The target is flavodoxin from Bacteroidota, a small electron-transfer protein, and the binder is a nanobody.

Target sequence: MKTGLFYGTGTEKTTFVANKIRKAFGEDQIDIIPVESAWKRDFEAYDHIIAGTSTWFDGELPTYWDEIIPELVTLDLKNKKVAIFGLGDQTNYPDNFADGVGILADAFTSCGATLVGETSSDDYFFNASKALKNGKLLGLVLDLENQPDQTDKRIERWVKQLKEAFG

Starting nanobody: EVQLVESGGGVVQPGGSLRLSCAASGFISSISISYWYRQAAGIERELIAAIYRMGGARYVDSVKGRFTISRDNSENTMYLQMNSLRAEDTGLYYCATFGLSDDDPFKTYWGQGTLVTVSS

Predicted structure:
């Protein structure tokens, strides 16, 4: 089983998180792919996909995800498991908290991928989020601005959860 | 800083073959992806081939079946075998590697390019 982590390299914060996830997952057990240089067929090469994004301040995905999603959604990902991580800022963006996680989750599940790695919303204070569904966040949300001390713990717990879900 | 160095470029007739090599001048501790890009005059660089540590190789349609990217066991050297060359393949060929070196975060390392000219 092959695992690929796709993320946007346009922000240092997202790269920082991606590298922490890679180390926690196992450096020899995961490929790290900059989404800016990814082809749609790259997503087909992996049985397990981790996709990472920041959320722009108006609740939109960064440009590099917007550019690849039209090609991505033409794929059949039915036998693939996908886990999403993203950045949010609950203090400054409580009405759009980590919306990028929800947008990516919708894109991948529309292609037939099975979403794994949902997390609890209990440790966050926000008004609305596209990442929130049925009382759970559709992926890992990290708030480096307001809760930096929680980042390592959240990543470690999430990676353990993913390794069980990926099998 | 680690530098990549391409070699193997030159002048070749249509239908000919060339093998490009890419070697690192230093140590890259963890390589995730190795790439070949091509740049025709007046055009932006185009990613034409990539090889992933676990994910295998990928090619743009214009070179698929004619070009083969490969990596030796050292992971410090990669190759581009170019067969059935066409005039449209003329350009500057760059290797690149996405990886980690010592204290650096993941980033892309670039070569300076090697010129390939396909002309009769």
């Amino acid at each position: 089983m092959k695992t690929g982590l796709f993320y946007g390299t346009g922000t240092e914060k997202t790269t920082f998180v991606a590298n922490k996830i890679r180390k926690a997952f196992g450096e020899d057990q995961i490929d790290i792919i900059p989404v800016e240089s990814a082809w749609k067929r790259d997503f087909e090469a992996y049985d397990h996909i981790i996709a990472g994004t920041s959320t722009w301040f108006d609740g939109e995905l960064p440009t590099y995800w917007d550019e690849i999603i039209p090609e991505l959604v033409t794929l059949d990902l039915k036998n693939k498991k996908v886990a999403i991580f993203g950045l949010g800022d609950q203090t400054n963006y409580p009405d759009n908290f980590a919306d990028g996680v929800g947008i990516l989750a919708d894109a991948f599940t529309s292609c037939g991928a099975t979403l794994v790695g949902e997390t609890s919303s209990d440790d966050y204070f926000f008004n609305a989020s596209k990442a929130l569904k049925n009382g759970k966040l559709l992926g890992l949300v990290l708030d480096l601005e307001n809760q930096p001390d929680q980042t390592d713990k959240r990543i470690e717990r999430w990676v353990k959860q993913l390794k069980e879900a990926f099998g | 800083e680690v530098q990549l160095v391409e070699s193997g470029g030159g002048v070749v007739q249509p239908g000919g073959s060339l093998r490009l090599s890419c070697a690192a001048s230093g140590f890259i501790s963890s390589i995730s992806i190795s790439y070949w890009y091509r740049q025709a005059a007046g055009i932006e660089r185009e990613l034409i081939a990539a090889i992933y540590r676990m994910g295998g190789a990928r090619y743009v349609d214009s070179v698929k079946g004619r070009f083969t990217i490969s990596r030796d066991n050292s992971e410090n050297t990669m190759y581009l075998q170019m067969n059935s060359l066409r005039a449209e393949d003329t350009g500057l060929y760059y290797c690149a590697t996405f990886g980690l070196s010592d204290d650096d975060p993941f980033k892309t390392y670039w070569g300076q390019g090697t010129l390939v000219t396909v002309s009769s």

The site centres on a target strand running from Asp31 to Pro34. Around it lie loop residues Glu27 to Ile30, Ser37, Trp39 and Tyr46, and helical residues Asn19, Arg22, Arg41 and Asp42. Numbering is sequential along each chain and follows no antibody scheme.

All structures and binding outcomes here are computed, not measured. Each variant is compared with the reference, the best design so far.

Does binding to the target go down after R53Q?

Prediction: No, it goes up sharply, and this variant becomes the reference. In CDR2, Arg53 forms a salt bridge with target Asp28 and hydrogen bonds to that loop's backbone. Gln53 trades these for a backbone hydrogen bond to target Asp31. Binder Met54 also loses a bond to target Lys2, and binder Lys64 no longer sits near the like charge of target Arg41. A better fit along the strand may outweigh the lost contacts.

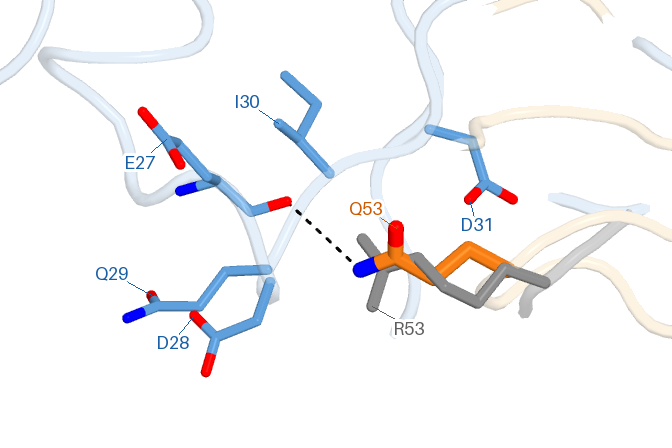
R53Q beside target Glu27 to Asp31, with the old side chain gray, the new one orange and target residues blue. In every panel, a dashed line is a polar contact in that particular model; only those that persist from model to model count as bonds in the text.

What is the binding consequence of Y52H?

Prediction: Greatly reduced binding. Tyr52 in CDR2 rests against target Ile33 and Asp42 and hydrogen bonds to the latter. Histidine is shorter and lacks the hydroxyl, so it may be unable to do both jobs, but the variant yields no reliable pose to inspect.

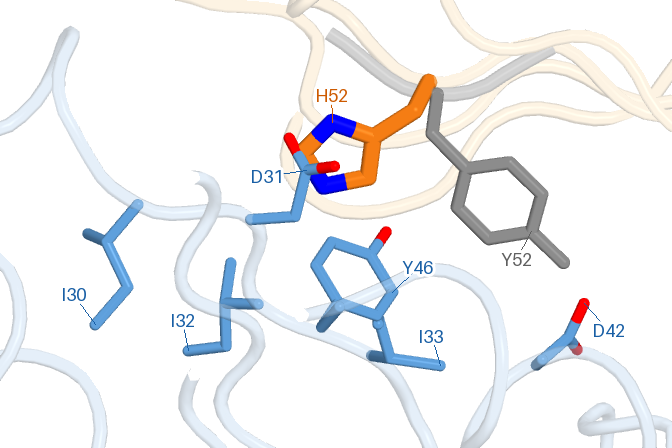
Y52H laid onto the earlier design's pose, near target Ile33, Asp42 and Tyr46.

Is R58H expected to increase affinity?

Prediction: No, a decrease is expected. Arg58 in CDR2 lies against target Trp39 and forms a salt bridge with Asp42. Histidine touches both, but a hydrogen bond replaces the bridge, and binder Lys64 again approaches target Arg41. Which difference matters is unclear.

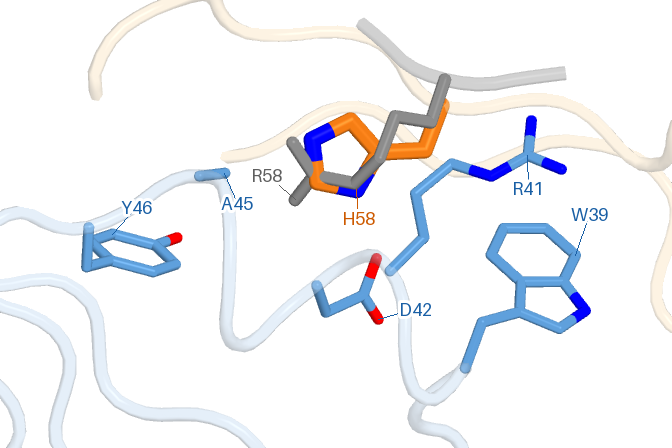
R58H with target Trp39, Arg41 and Asp42.

In which direction does F106Y push binding?

Prediction: Downward. Phe106 in CDR3 nestles among target Asn19, Arg22 and Ile32. Tyrosine gains a hydrogen bond to Arg22 but loses touch with Asn19, suggesting that the hydroxyl costs more in fit than it repays.

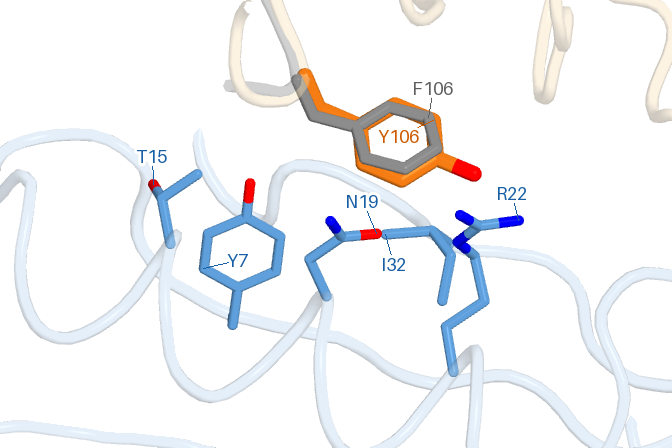
F106Y with target Asn19, Arg22 and Ile32.

Could you tell me whether I33K improves affinity?

Prediction: No, affinity drops steeply. The binder's Ile33, in CDR1, makes a hydrophobic contact with the target's own Ile33. With lysine, the complex cannot be modelled confidently. Placing a charge against this nonpolar patch is the likely difficulty.

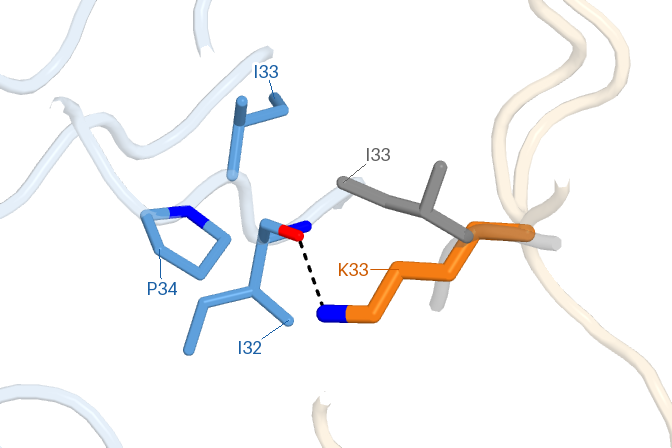
I33K with target Ile32, Ile33 and Pro34.

Does binding go down after Y59F?

Prediction: No, it stays about level, and the reference keeps tyrosine. Either ring at this CDR2 position only grazes target Trp39, so the hydroxyl appears to contribute little.

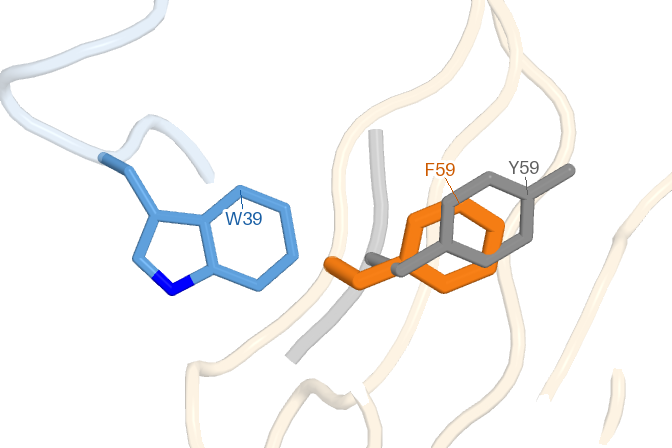
Y59F with target Trp39.

How would you summarise the effect of R58K?

Prediction: Reduced binding. Like arginine, lysine contacts target Trp39 and forms a salt bridge with Asp42. The contacts do not explain the loss, but keeping the positive charge is evidently not sufficient.

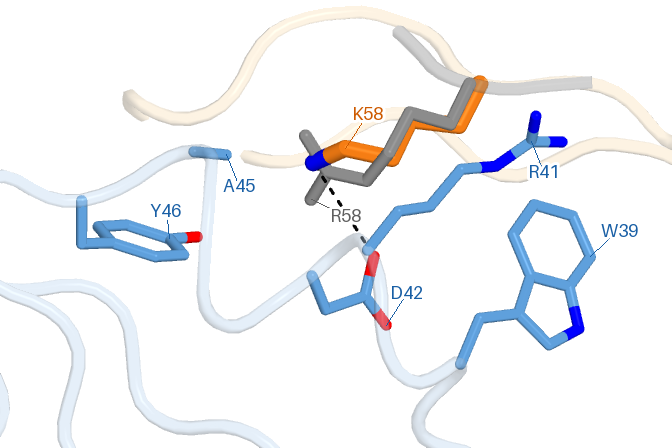
R58K with target Trp39, Arg41 and Asp42.

Should we expect M54L to increase affinity?

Prediction: Yes, an increase is expected, and the change joins R53Q in the reference. Leucine keeps this CDR2 position's packing against target Gln29, Ile30 and Asp31 and its backbone hydrogen bond to Asp31. It also regains the backbone bond to target Lys2, while binder Phe98 loses contact with target Thr9. Being less flexible than methionine, leucine may steady the loop.

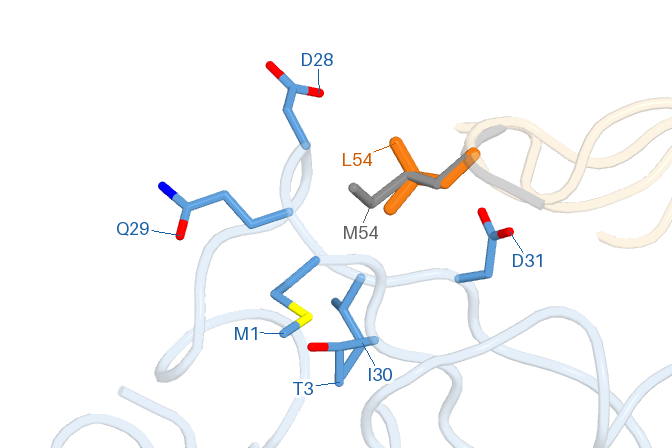
M54L with target Gln29, Ile30 and Asp31.

Which way does S32L move binding?

Prediction: Hardly at all, so serine stays. Ser32 in CDR1 touches target Ile32 and hydrogen bonds to its backbone, whereas leucine can only pack there. Elsewhere, binder Gln53 and Arg58 gain contacts while Tyr52 and Leu54 lose some, and these shifts may roughly cancel.

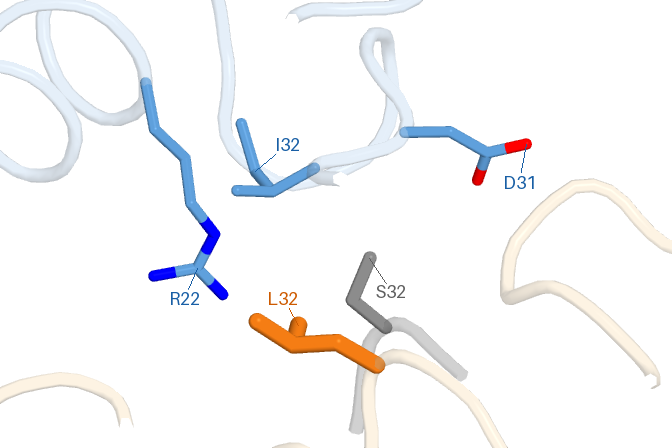
S32L with target Arg22, Asp31 and Ile32.

Can you say whether F98S improves affinity?

Prediction: No, affinity falls a long way. Phe98 in CDR3 covers a hydrophobic patch formed by target Tyr7, Ile32 and Pro34. Serine makes no lasting contact, and the hydrogen bond from binder Tyr37 to target Ser37 disappears too. The large ring probably anchors this part of the interface.

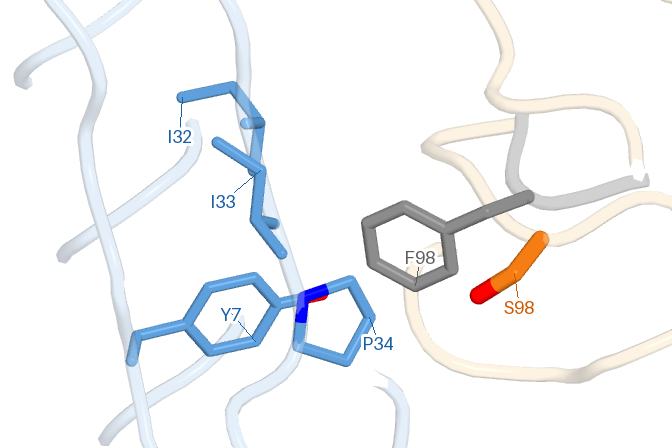
F98S with target Tyr7, Ile32 and Pro34.

After R58F, does binding go down?

Prediction: Yes, it goes down. Phenylalanine leans on target Arg41, giving up arginine's contacts with Trp39 and Asp42. Binder Tyr35 and Tyr37 both lose hold of target Ser37, which suggests that the rigid ring also disturbs the surrounding fit.

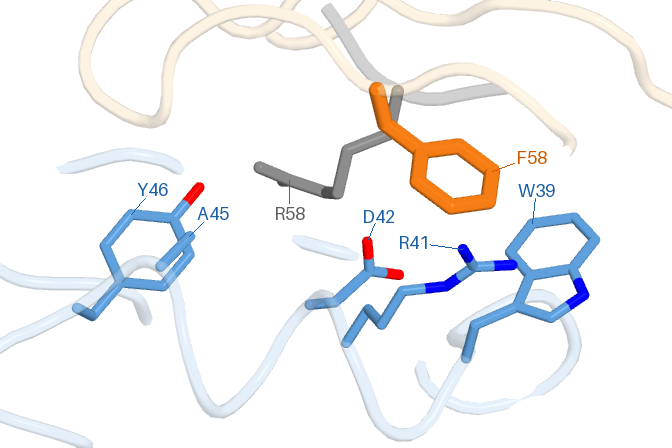
R58F with target Trp39, Arg41 and Asp42.

What does A50I mean for binding?

Prediction: Much weaker binding. Ala50 in CDR2 scarcely reaches target Trp39, while isoleucine presses against it. Other contacts appear as well, but binder Tyr35 and Tyr37 part from target Ser37. The branched side chain may be too bulky to let the surfaces settle together.

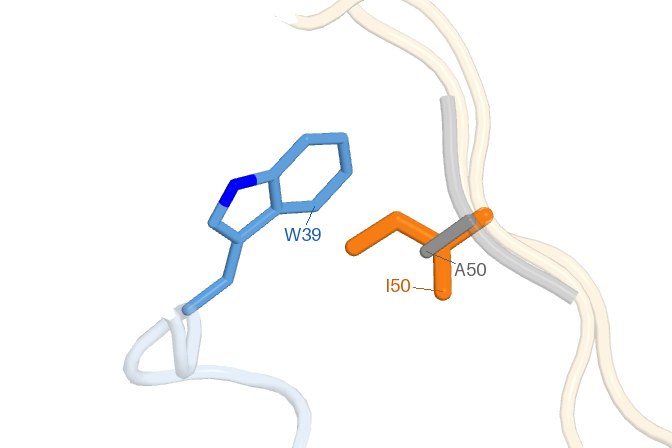
A50I with target Trp39.

Is R58S expected to raise affinity?

Prediction: No, little change is expected, and arginine remains in the reference. Serine still touches target Trp39 and replaces the salt bridge to Asp42 with a hydrogen bond, amid mixed gains and losses nearby. The bridge therefore seems dispensable.

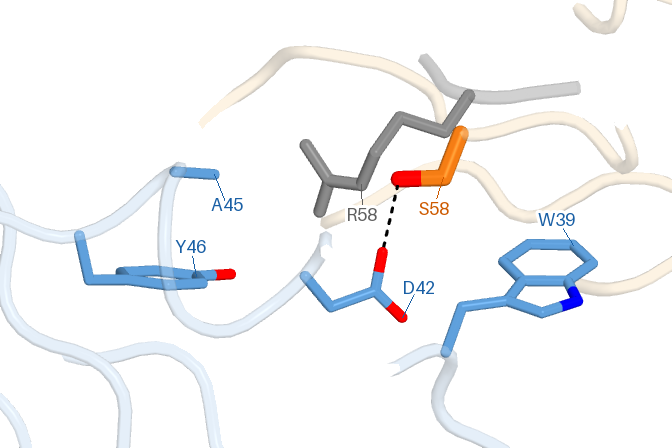
R58S with target Trp39 and Asp42.

In which direction does G55R push binding?

Prediction: Steeply downward. Gly55 in CDR2 makes a backbone hydrogen bond to target Asp31. Arginine keeps it, reaches target Ala45 and Tyr46, and forms a salt bridge with Asp42. However, binder Tyr52 no longer packs against that aspartate. Despite its added contacts, the long side chain may crowd an area already served by binder Tyr52 and Arg58.

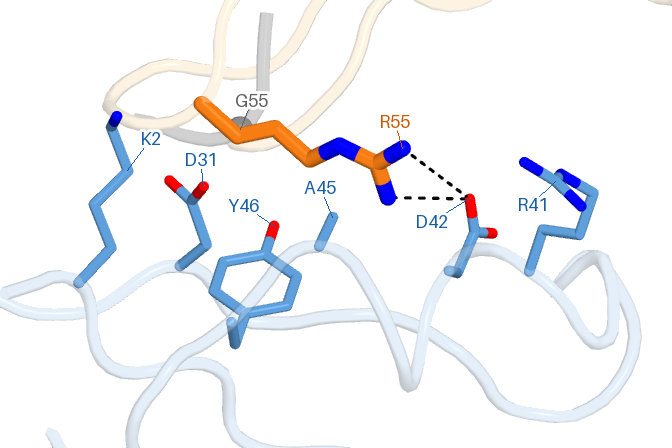
G55R with target Asp31, Asp42, Ala45 and Tyr46.

Could you tell me whether G55A improves affinity?

Prediction: Yes, affinity improves, and this variant becomes the reference. Alanine preserves the backbone bond to target Asp31 and adds packing against Tyr46. Binder Ala50 now meets target Trp39, and binder Arg58 bonds to the backbone of target Arg41, although binder Ser32 and Leu54 give up some contact. A methyl group plausibly fills a small gap and stiffens the loop without crowding it.

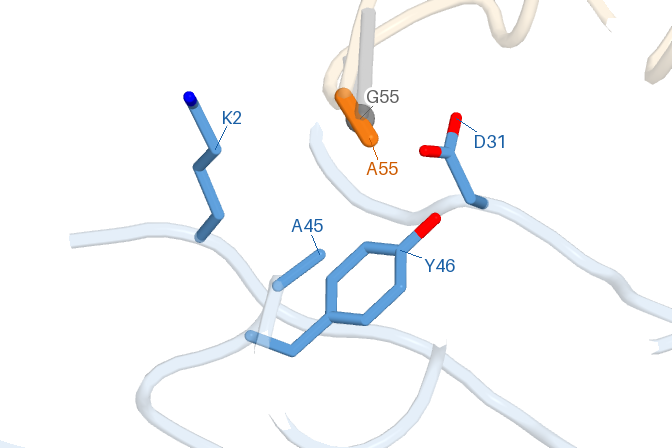
G55A with target Asp31, Ala45 and Tyr46.

Does binding go down after R58D?

Prediction: No, it stays roughly level, and the change is not kept. Aspartate retains contact with target Trp39 and switches the salt bridge from target Asp42 to Arg41. That attraction may offset its nearness to the negative charge of Asp42.

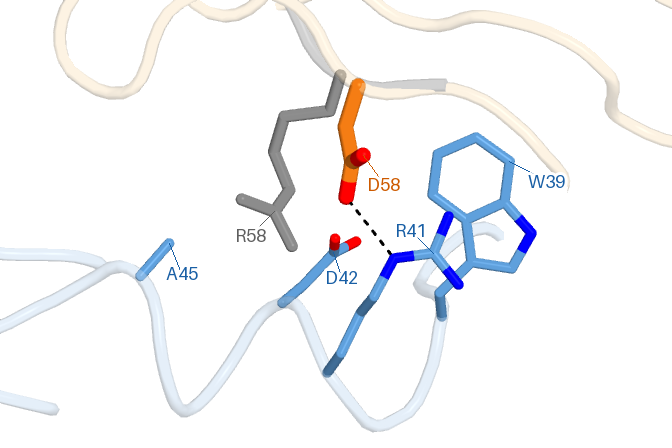
R58D with target Trp39, Arg41 and Asp42.

The best design overall carries R53Q, M54L and G55A, all in CDR2. Its interface is modelled with confidence, and it is predicted to bind far better than the starting nanobody.

Final sequence: EVQLVESGGGVVQPGGSLRLSCAASGFISSISISYWYRQAAGIERELIAAIYQLAGARYVDSVKGRFTISRDNSENTMYLQMNSLRAEDTGLYYCATFGLSDDDPFKTYWGQGTLVTVSS

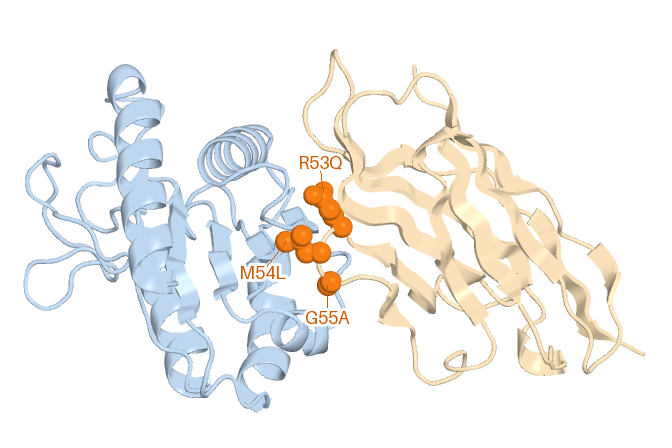
The whole final complex, with the target pale blue, the binder pale orange and side chains that differ from the start as orange spheres.

For this target, the predictions favor a binder whose backbone at positions 53 to 55 hydrogen bonds to target Asp31. They prefer glutamine to arginine at 53, leucine to methionine at 54, and a small alanine at 55, facing target Tyr46. They also favor nonpolar cover for target Ile32 to Pro34, supplied by binder Ile33, Phe98 and Phe106, together with a Tyr52 that reaches target Asp42.

At binder position 58, beside target Trp39, charge alone does not decide: serine and aspartate each roughly match arginine, while histidine, lysine and phenylalanine fall short. Leucine at 32 and phenylalanine at 59 are tolerated. The changes to avoid in the binder are bulk at 50 or 55, lysine at 33, histidine at 52, a small polar residue at 98 and an added hydroxyl at 106. Overall, the predictions appear to reward a side chain that fits its space more than one that simply adds contacts.